# Changes to a minibinder against a HypC/HybG/HupF chaperone

The target was the HypC/HybG/HupF family hydrogenase formation chaperone from Candidatus Contubernalis alkalaceticus.

Target sequence: MCLGVPAKVMMINDENRTALVDSFGVSRWVGITLVPDVKEDDYVLIHAGYALEKIDLQDAEGRIKIWEEMLTLEEEL

Starting minibinder: GPGVDPADQRRVRRDLKRQLRQFRRELLADPSDAEIRALHRRMRRILDRARRERVSARLRRVVEVTYRKFVEMFGLPQ

Folding the sequences together gives this model.
Amino acid sequence: MCLGVPAKVMMINDENRTALVDSFGVSRWVGITLVPDVKEDDYVLIHAGYALEKIDLQDAEGRIKIWEEMLTLEEEL
Amino acid sequence: GPGVDPADQRRVRRDLKRQLRQFRRELLADPSDAEIRALHRRMRRILDRARRERVSARLRRVVEVTYRKFVEMFGLPQ
């Protein structure tokens, strides 16, 4: 099960409780109030403009692989 | 089959590929729960069209696998 998009934290803005995250080449600012201890280089799951939880590197790599497989299926045509 | 026009088949294939690219773009845009449900309905229609139009086995399989992975990843009904 994959609730949310896996993303890497690139930058933290502590003043407004947001982080710049990158997922599959798309960068966006998301709220981090649900993961207040998040740091740069952590991986998180993103849903509806918020980081929902931190995930470790092994979990992140597995989720990223599943997402990549789905996102590149069209290229097999 | 009777009535299969090569130009119509090329158009259907092009439309389905475009729809798959749009699905991918929307999925990466952090869709809301309501938007996920709308994507589910749209992907169902894409799947039904791929089956009905009897497109190539490769294109049909890409659509089928994309649909299956999507519903599994998001816990959606089949």

The structures described here were predicted, and the binding outcomes were computed from their interfaces rather than measured.

## Met73Pro

Met73Pro, in the binder's third helix, was strongly disfavored by the calculation. The methionine had packed against the target's Ile66, Trp67 and Met70 and made a backbone hydrogen bond with its Cys2. The mutant could not be placed reliably on the target. Proline lacks an amide hydrogen and has little reach, so it probably disturbed the helix while leaving this hydrophobic patch uncovered. The starting design remained the template for further changes.

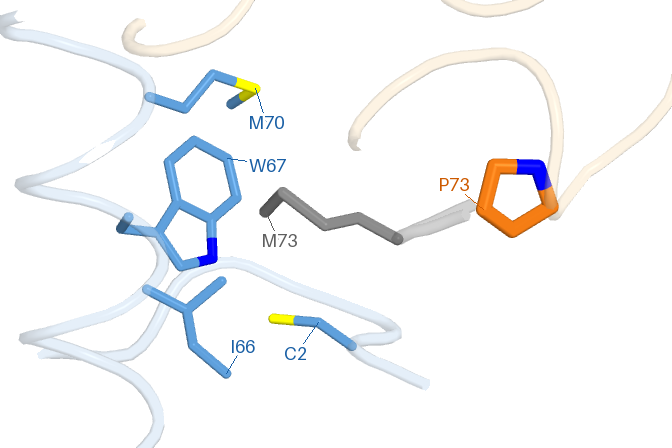
Met73Pro laid onto the earlier design's pose near target Cys2, Ile66, Trp67 and Met70, with the old side chain in gray, the new one in orange and target residues in blue. Throughout, dashed lines are the polar contacts of just the one model drawn; the discussion ignores those that don't recur across predictions.

## Arg24Lys

In the first helix, Arg24Lys was predicted to be beneficial, and this mutant became the template. The arginine had lain against target Leu71, hydrogen-bonded to its backbone and formed a salt bridge with target Glu74. Lysine kept only the packing on Leu71. The contacts did not explain the gain, but they suggested that the arginine's polar interactions were dispensable.

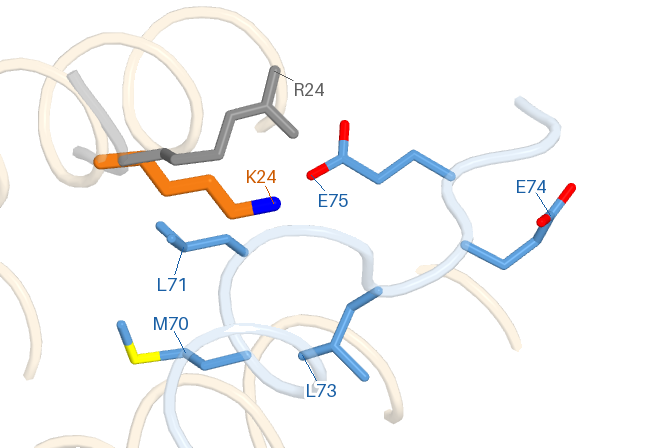
Arg24Lys with target Met70, Leu71, Leu73, Glu74 and Glu75.

## Leu59Trp

Leu59Trp, in the third helix, was predicted to be neutral and was not kept. Tryptophan rested on the target's terminal Leu77, as leucine had. Nearby, binder Lys17 shifted its packing from Leu77 to target Glu74, and binder Arg58 no longer packed against target Glu76. Extra hydrophobic bulk seemed to offer no net advantage here.

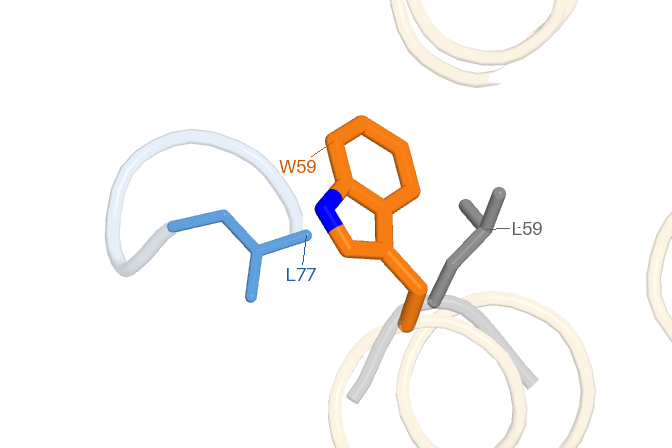
Leu59Trp beside target Leu77.

## Met73Phe

With Met73Phe in the third helix, the modelled interface deteriorated severely, and the template stayed as it was. Where methionine had fitted against target Ile66, Trp67 and Met70, phenylalanine yielded no dependable binding arrangement. Hydrophobicity alone was apparently not enough, and the broad, rigid ring may have been the wrong shape for the site.

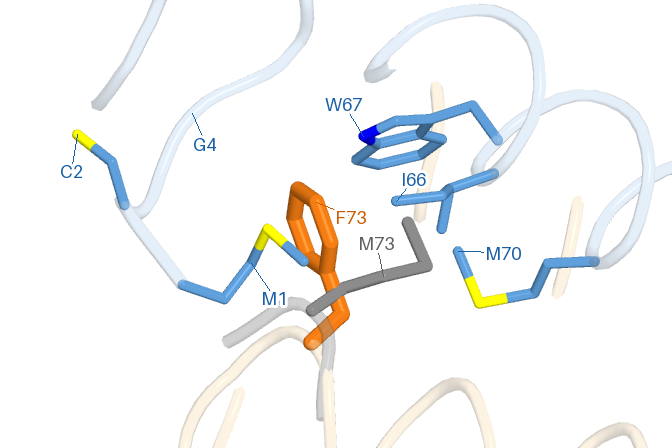
Met73Phe with target Met1, Cys2, Gly4, Ile66, Trp67 and Met70.

## Leu20Glu

The first-helix change Leu20Glu was predicted to weaken binding greatly and was dropped. The leucine had made no persistent contact with the target, yet the mutant had no well-defined position on it. The leucine may have supported the packing of the binder's own helices, or the new carboxylate may have been repelled by the target's acidic C-terminal stretch.

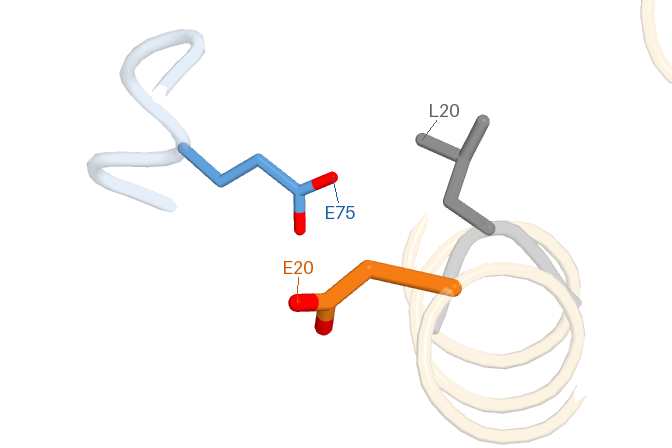
Leu20Glu laid onto the earlier design's pose, near target Glu75.

## Val62Asn

The calculation disfavored Val62Asn, in the third helix, and it was not retained. Valine had packed against target Leu73, whereas asparagine hydrogen-bonded to the backbone of target Leu73 and Glu74. Binder Phe74 also lost touch with target Leu3. The new bonds probably failed to repay the loss of nonpolar packing and the cost of stripping water from an amide.

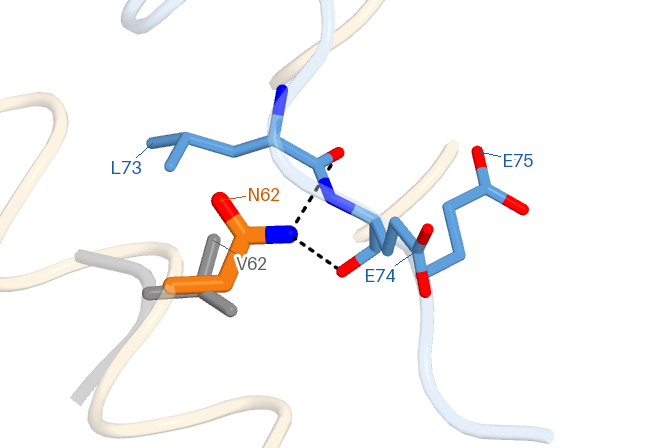
Val62Asn with target Leu73, Glu74 and Glu75.

## Glu72Asp

Glu72Asp left the modelled interface essentially unchanged, so the template kept its glutamate. Neither residue at this third-helix position engaged the target consistently. Shortening the side chain while preserving its charge evidently mattered little.

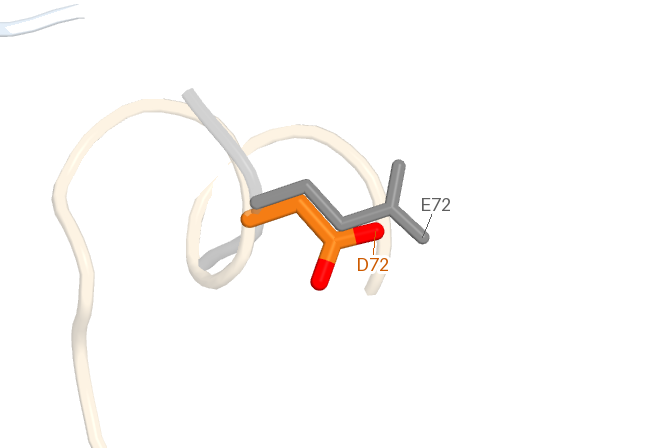
Glu72Asp, with no target residue close enough to be drawn.

## Arg58Lys

Arg58Lys, near the start of the third helix, was predicted to be neutral and was not adopted. Both side chains lay against target Glu76 and Leu77, and the lysine mutant also hydrogen-bonded to the backbone of Glu76. Either long, positive residue appeared to suit this acidic end of the target.

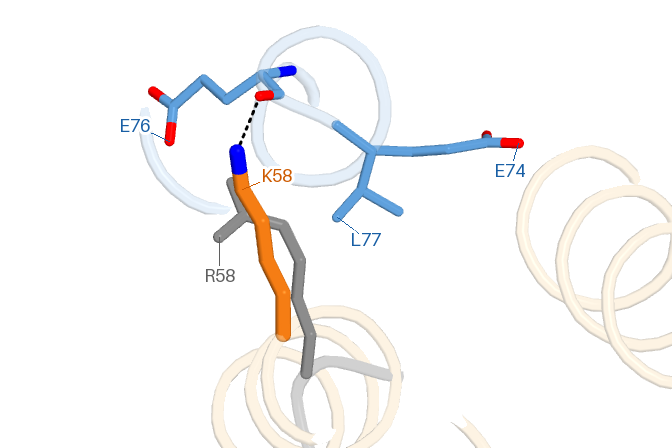
Arg58Lys with target Glu74, Glu76 and Leu77.

## Asp33Arg

At the start of the second helix, Asp33Arg was predicted to be highly deleterious and was discarded. The aspartate had hydrogen-bonded to His47, on a strand of the target. With arginine, the calculation found no convincing complex. Replacing a short hydrogen-bond acceptor with a long, positive donor probably removed an anchor and may also have crowded the histidine.

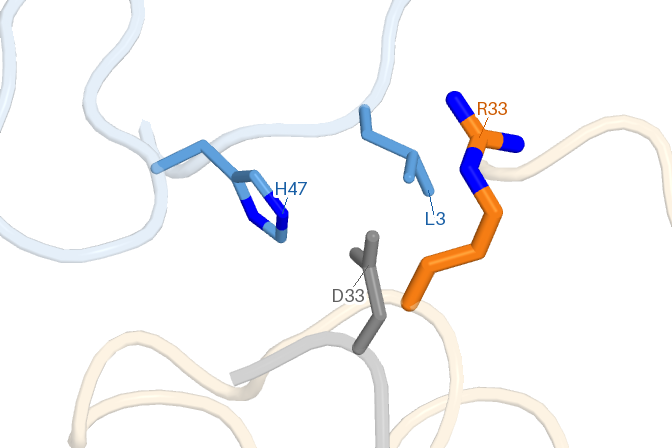
Asp33Arg with target Leu3 and His47.

## Met73Ile

Met73Ile, in the third helix, was favored by the calculation and joined Lys24 in the template. Isoleucine touched the same target residues as methionine, namely Ile66, Trp67 and Met70. The advantage may therefore have lain in the fit: a compact, branched side chain could cover the patch with less flexibility to lose than methionine and less bulk than phenylalanine.

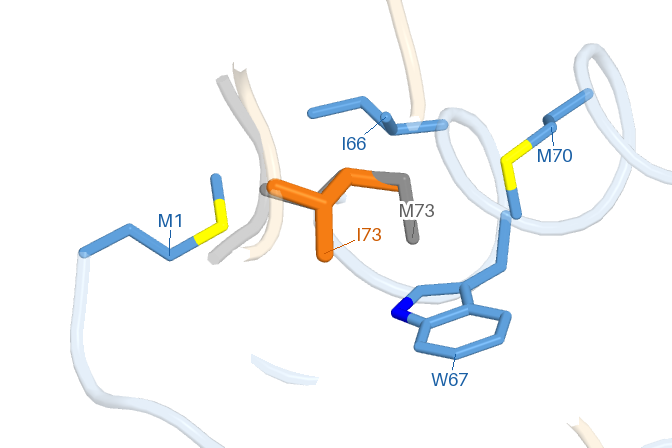
Met73Ile with target Met1, Ile66, Trp67 and Met70.

## Leu59Asp

The third-helix change Leu59Asp was predicted to strengthen binding greatly, and it was carried forward. Aspartate still lay against target Leu77, but the surrounding contacts rearranged. Binder Arg13 now packed on Leu77, and binder Lys17 hydrogen-bonded to the backbone of target Glu74 and Leu77. Meanwhile, binder Arg58 lost its contact with Leu77, and binder Phe74 its contact with target Leu3.

The benefit seemed indirect. A carboxylate might have helped organize the binder's basic side chains around the target's tail, or stabilized the first turn of its own helix. Neither leucine nor tryptophan could have offered that charge.

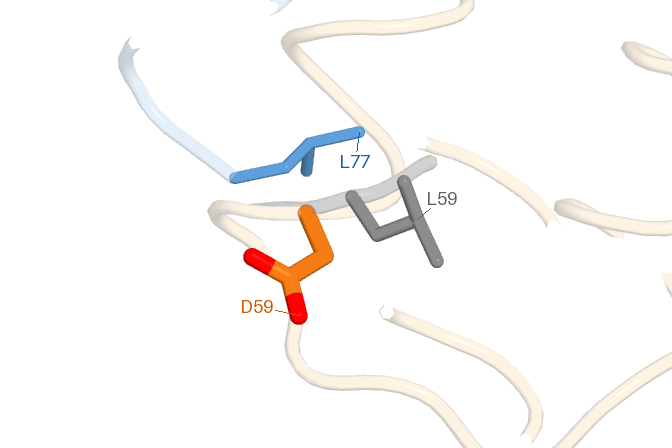
Leu59Asp beside target Leu77.

## Pro31Leu

The modelled interface deteriorated with Pro31Leu, in the loop between the first two helices, and the proline stayed. Both residues only grazed target His47, and the mutant even gained a contact between binder Lys69 and target Leu73. The contacts thus gave no clear cause. Proline's rigidity may have helped hold the neighboring Asp30 and Asp33 in position.

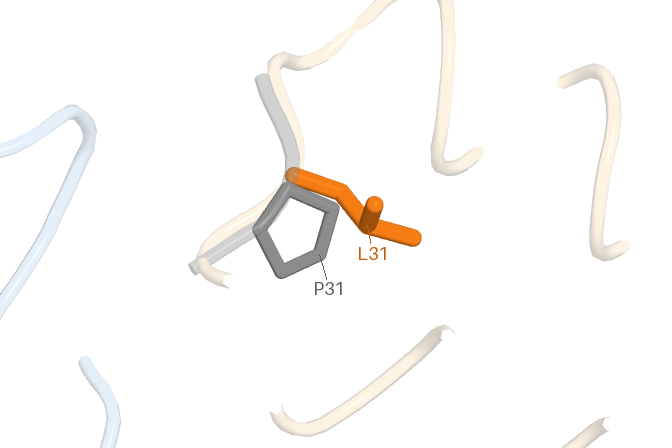
Pro31Leu, with no target residue near enough to be shown.

## Ile73Val

Ile73Val, in the third helix, was predicted to be deleterious and was set aside. Valine still met target Trp67 and Met70 but no longer reached Ile66. Farther away, binder Lys17 lost its hydrogen bond to the backbone of target Glu74. Valine kept isoleucine's branching but, being a carbon smaller, probably underfilled the site.

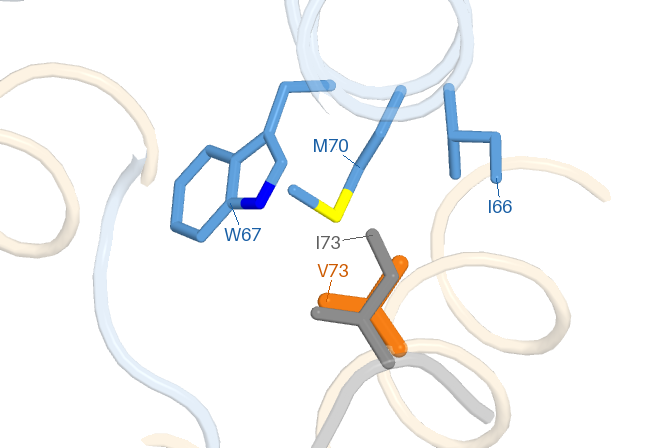
Ile73Val with target Ile66, Trp67 and Met70.

## Lys24Arg

Lys24Arg, which restored the original first-helix residue, was predicted to be neutral, and lysine remained in the template. Arginine kept the packing on target Leu71 and recovered the hydrogen bond to its backbone, without a net gain. Lysine's earlier advantage thus seemed to depend on the rest of the binder, which had since acquired Ile73 and Asp59.

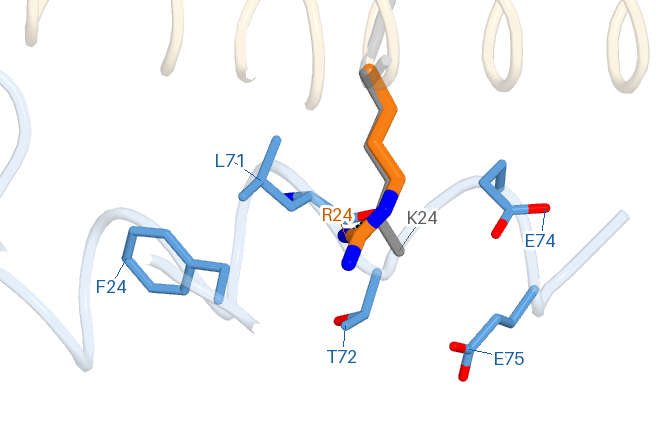
Lys24Arg with target Phe24, Leu71, Thr72, Glu74 and Glu75.

## Phe23Leu

Phe23Leu, in the first helix, was disfavored by the calculation and was not kept. Phenylalanine had only brushed target Met70, and leucine made no lasting contact. Binder Leu27 came away from target Trp67, and the bond from binder Lys17 to the backbone of target Glu74 disappeared. The binder's Lys69, Phe70 and Phe74 gained contacts with the target's Leu73, Met70 and Leu3, respectively. This redistribution suggested that the ring had helped set how the first and third helices met the target.

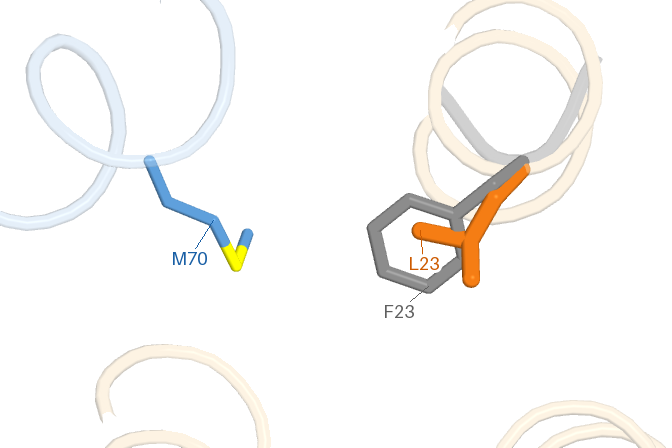
Phe23Leu near target Met70.

## Ile73Glu

Ile73Glu, in the third helix, was predicted to weaken binding, so isoleucine stayed. Glutamate packed against target Trp67 and hydrogen-bonded to it, but gave up target Ile66 and Met70. Binder Lys17 again lost its bond to the backbone of target Glu74. The new hydrogen bond was probably poor compensation for placing a charge on a hydrophobic patch.

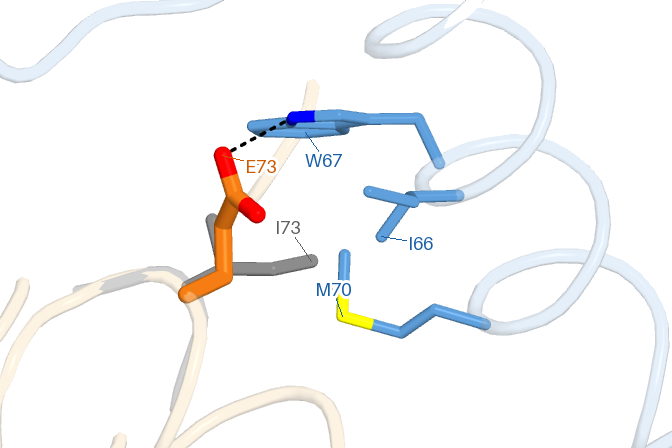
Ile73Glu with target Ile66, Trp67 and Met70.

## Phe70Leu

The calculation disfavored Phe70Leu, in the third helix, and the template was unchanged. Either residue made only glancing contact with target Met70. Binder Phe74 gained a contact with target Leu3, while binder Lys17 lost its bond to the backbone of target Glu74. As at position 23, the ring may have mattered mainly by supporting the residues that formed the interface.

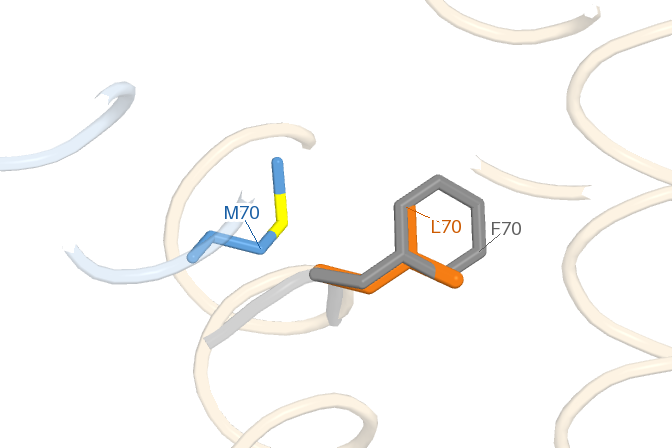
Phe70Leu near target Met70.

## Ala29Ile

At the end of the first helix, Ala29Ile was predicted to be strongly deleterious and was rejected. Isoleucine, like alanine, scarcely touched target Arg28. Binder Asp30 gained packing on target His47, and binder Lys17 lost its bond to the backbone of target Glu74. These modest shifts did not account for so large an effect. A bulky, β-branched residue may have strained the turn into the binding loop.

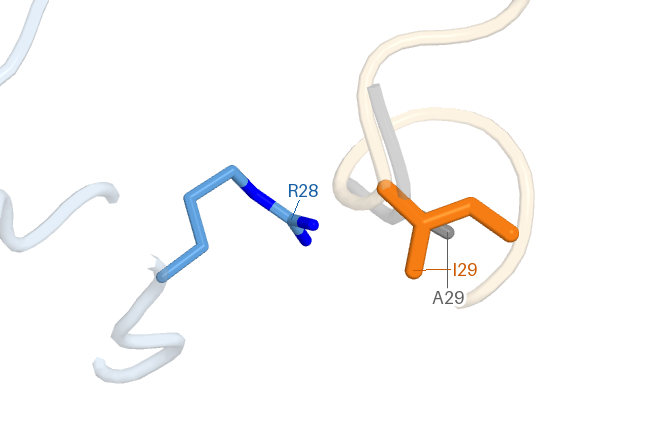
Ala29Ile near target Arg28.

## Lys17Phe

With Lys17Phe, in the first helix, the modelled interface deteriorated sharply, and the lysine was retained. It had packed on target Leu77 and hydrogen-bonded to the backbone of target Glu74 and Leu77, whereas phenylalanine merely lay against Glu74. Binder Arg13 lost Leu77, and binder Leu20 and Arg21 lost Glu74, although binder Arg58 and Val62 picked up contacts with Leu77 and Glu74, respectively. Lacking both charge and a side-chain donor, the ring probably could not hold the acidic tail against the first helix.

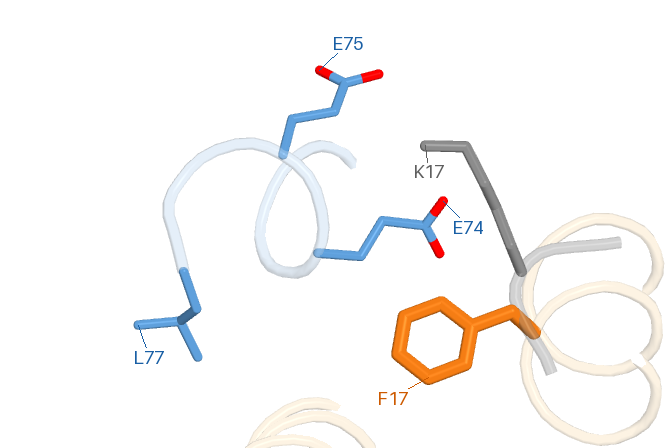
Lys17Phe with target Glu74, Glu75 and Leu77.

## What this target wants from a binder

The best design carried Arg24Lys, Met73Ile and Leu59Asp. Its interface was modelled with confidence, and it was predicted to bind far better than the starting design.

Final minibinder: GPGVDPADQRRVRRDLKRQLRQFKRELLADPSDAEIRALHRRMRRILDRARRERVSARDRRVVEVTYRKFVEIFGLPQ

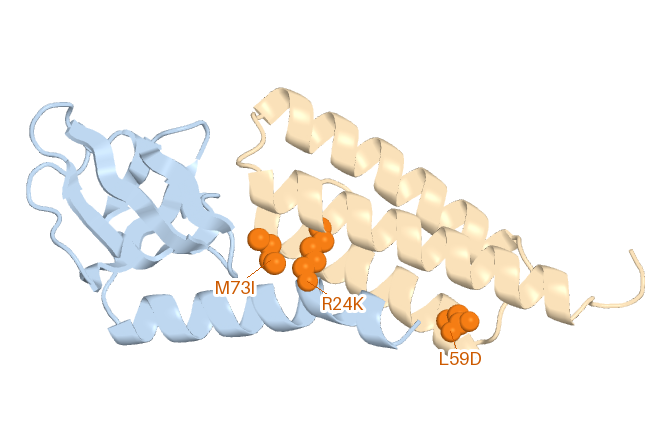
The final complex, with the target in pale blue, the binder in pale orange and the side chains that differ from the start as orange spheres.

The predictions favored nonpolar cover along the target's C-terminal helix. Binder Ile73 suited the patch formed by Ile66, Trp67 and Met70, with binder Leu27 and Phe74 also meeting Trp67. Binder Leu28 and Lys24 lay on target Leu71, and binder Val62 and Val65 on target Leu73. Position 73 was selective: isoleucine was preferred to methionine, valine and glutamate fell short, and proline and phenylalanine were not tolerated.

Around the target's acidic tail, the models favored long, basic side chains, notably Lys17 bonding to the backbone of Glu74 and Leu77, together with aspartate at binder position 59. Binder Arg13, Arg21 and Arg58 lined this region, and binder Lys69 paired with target Glu69 farther up the helix. Lysine and arginine were interchangeable at position 58 and, in the later template, at 24. At the other end of the interface, binder Asp30 bonded to the backbone of target Ala48 and Gly49, and the calculation favored keeping the short, acidic Asp33 opposite target His47.

The predictions argued against trading nonpolar packing for a hydrogen bond at binder positions 62 or 73, placing an aromatic ring at 17, or reversing the charge at 33. They also favored preserving binder Leu20, Phe23, Ala29, Pro31 and Phe70, which had little direct contact when they were changed but probably held the binding surface in shape.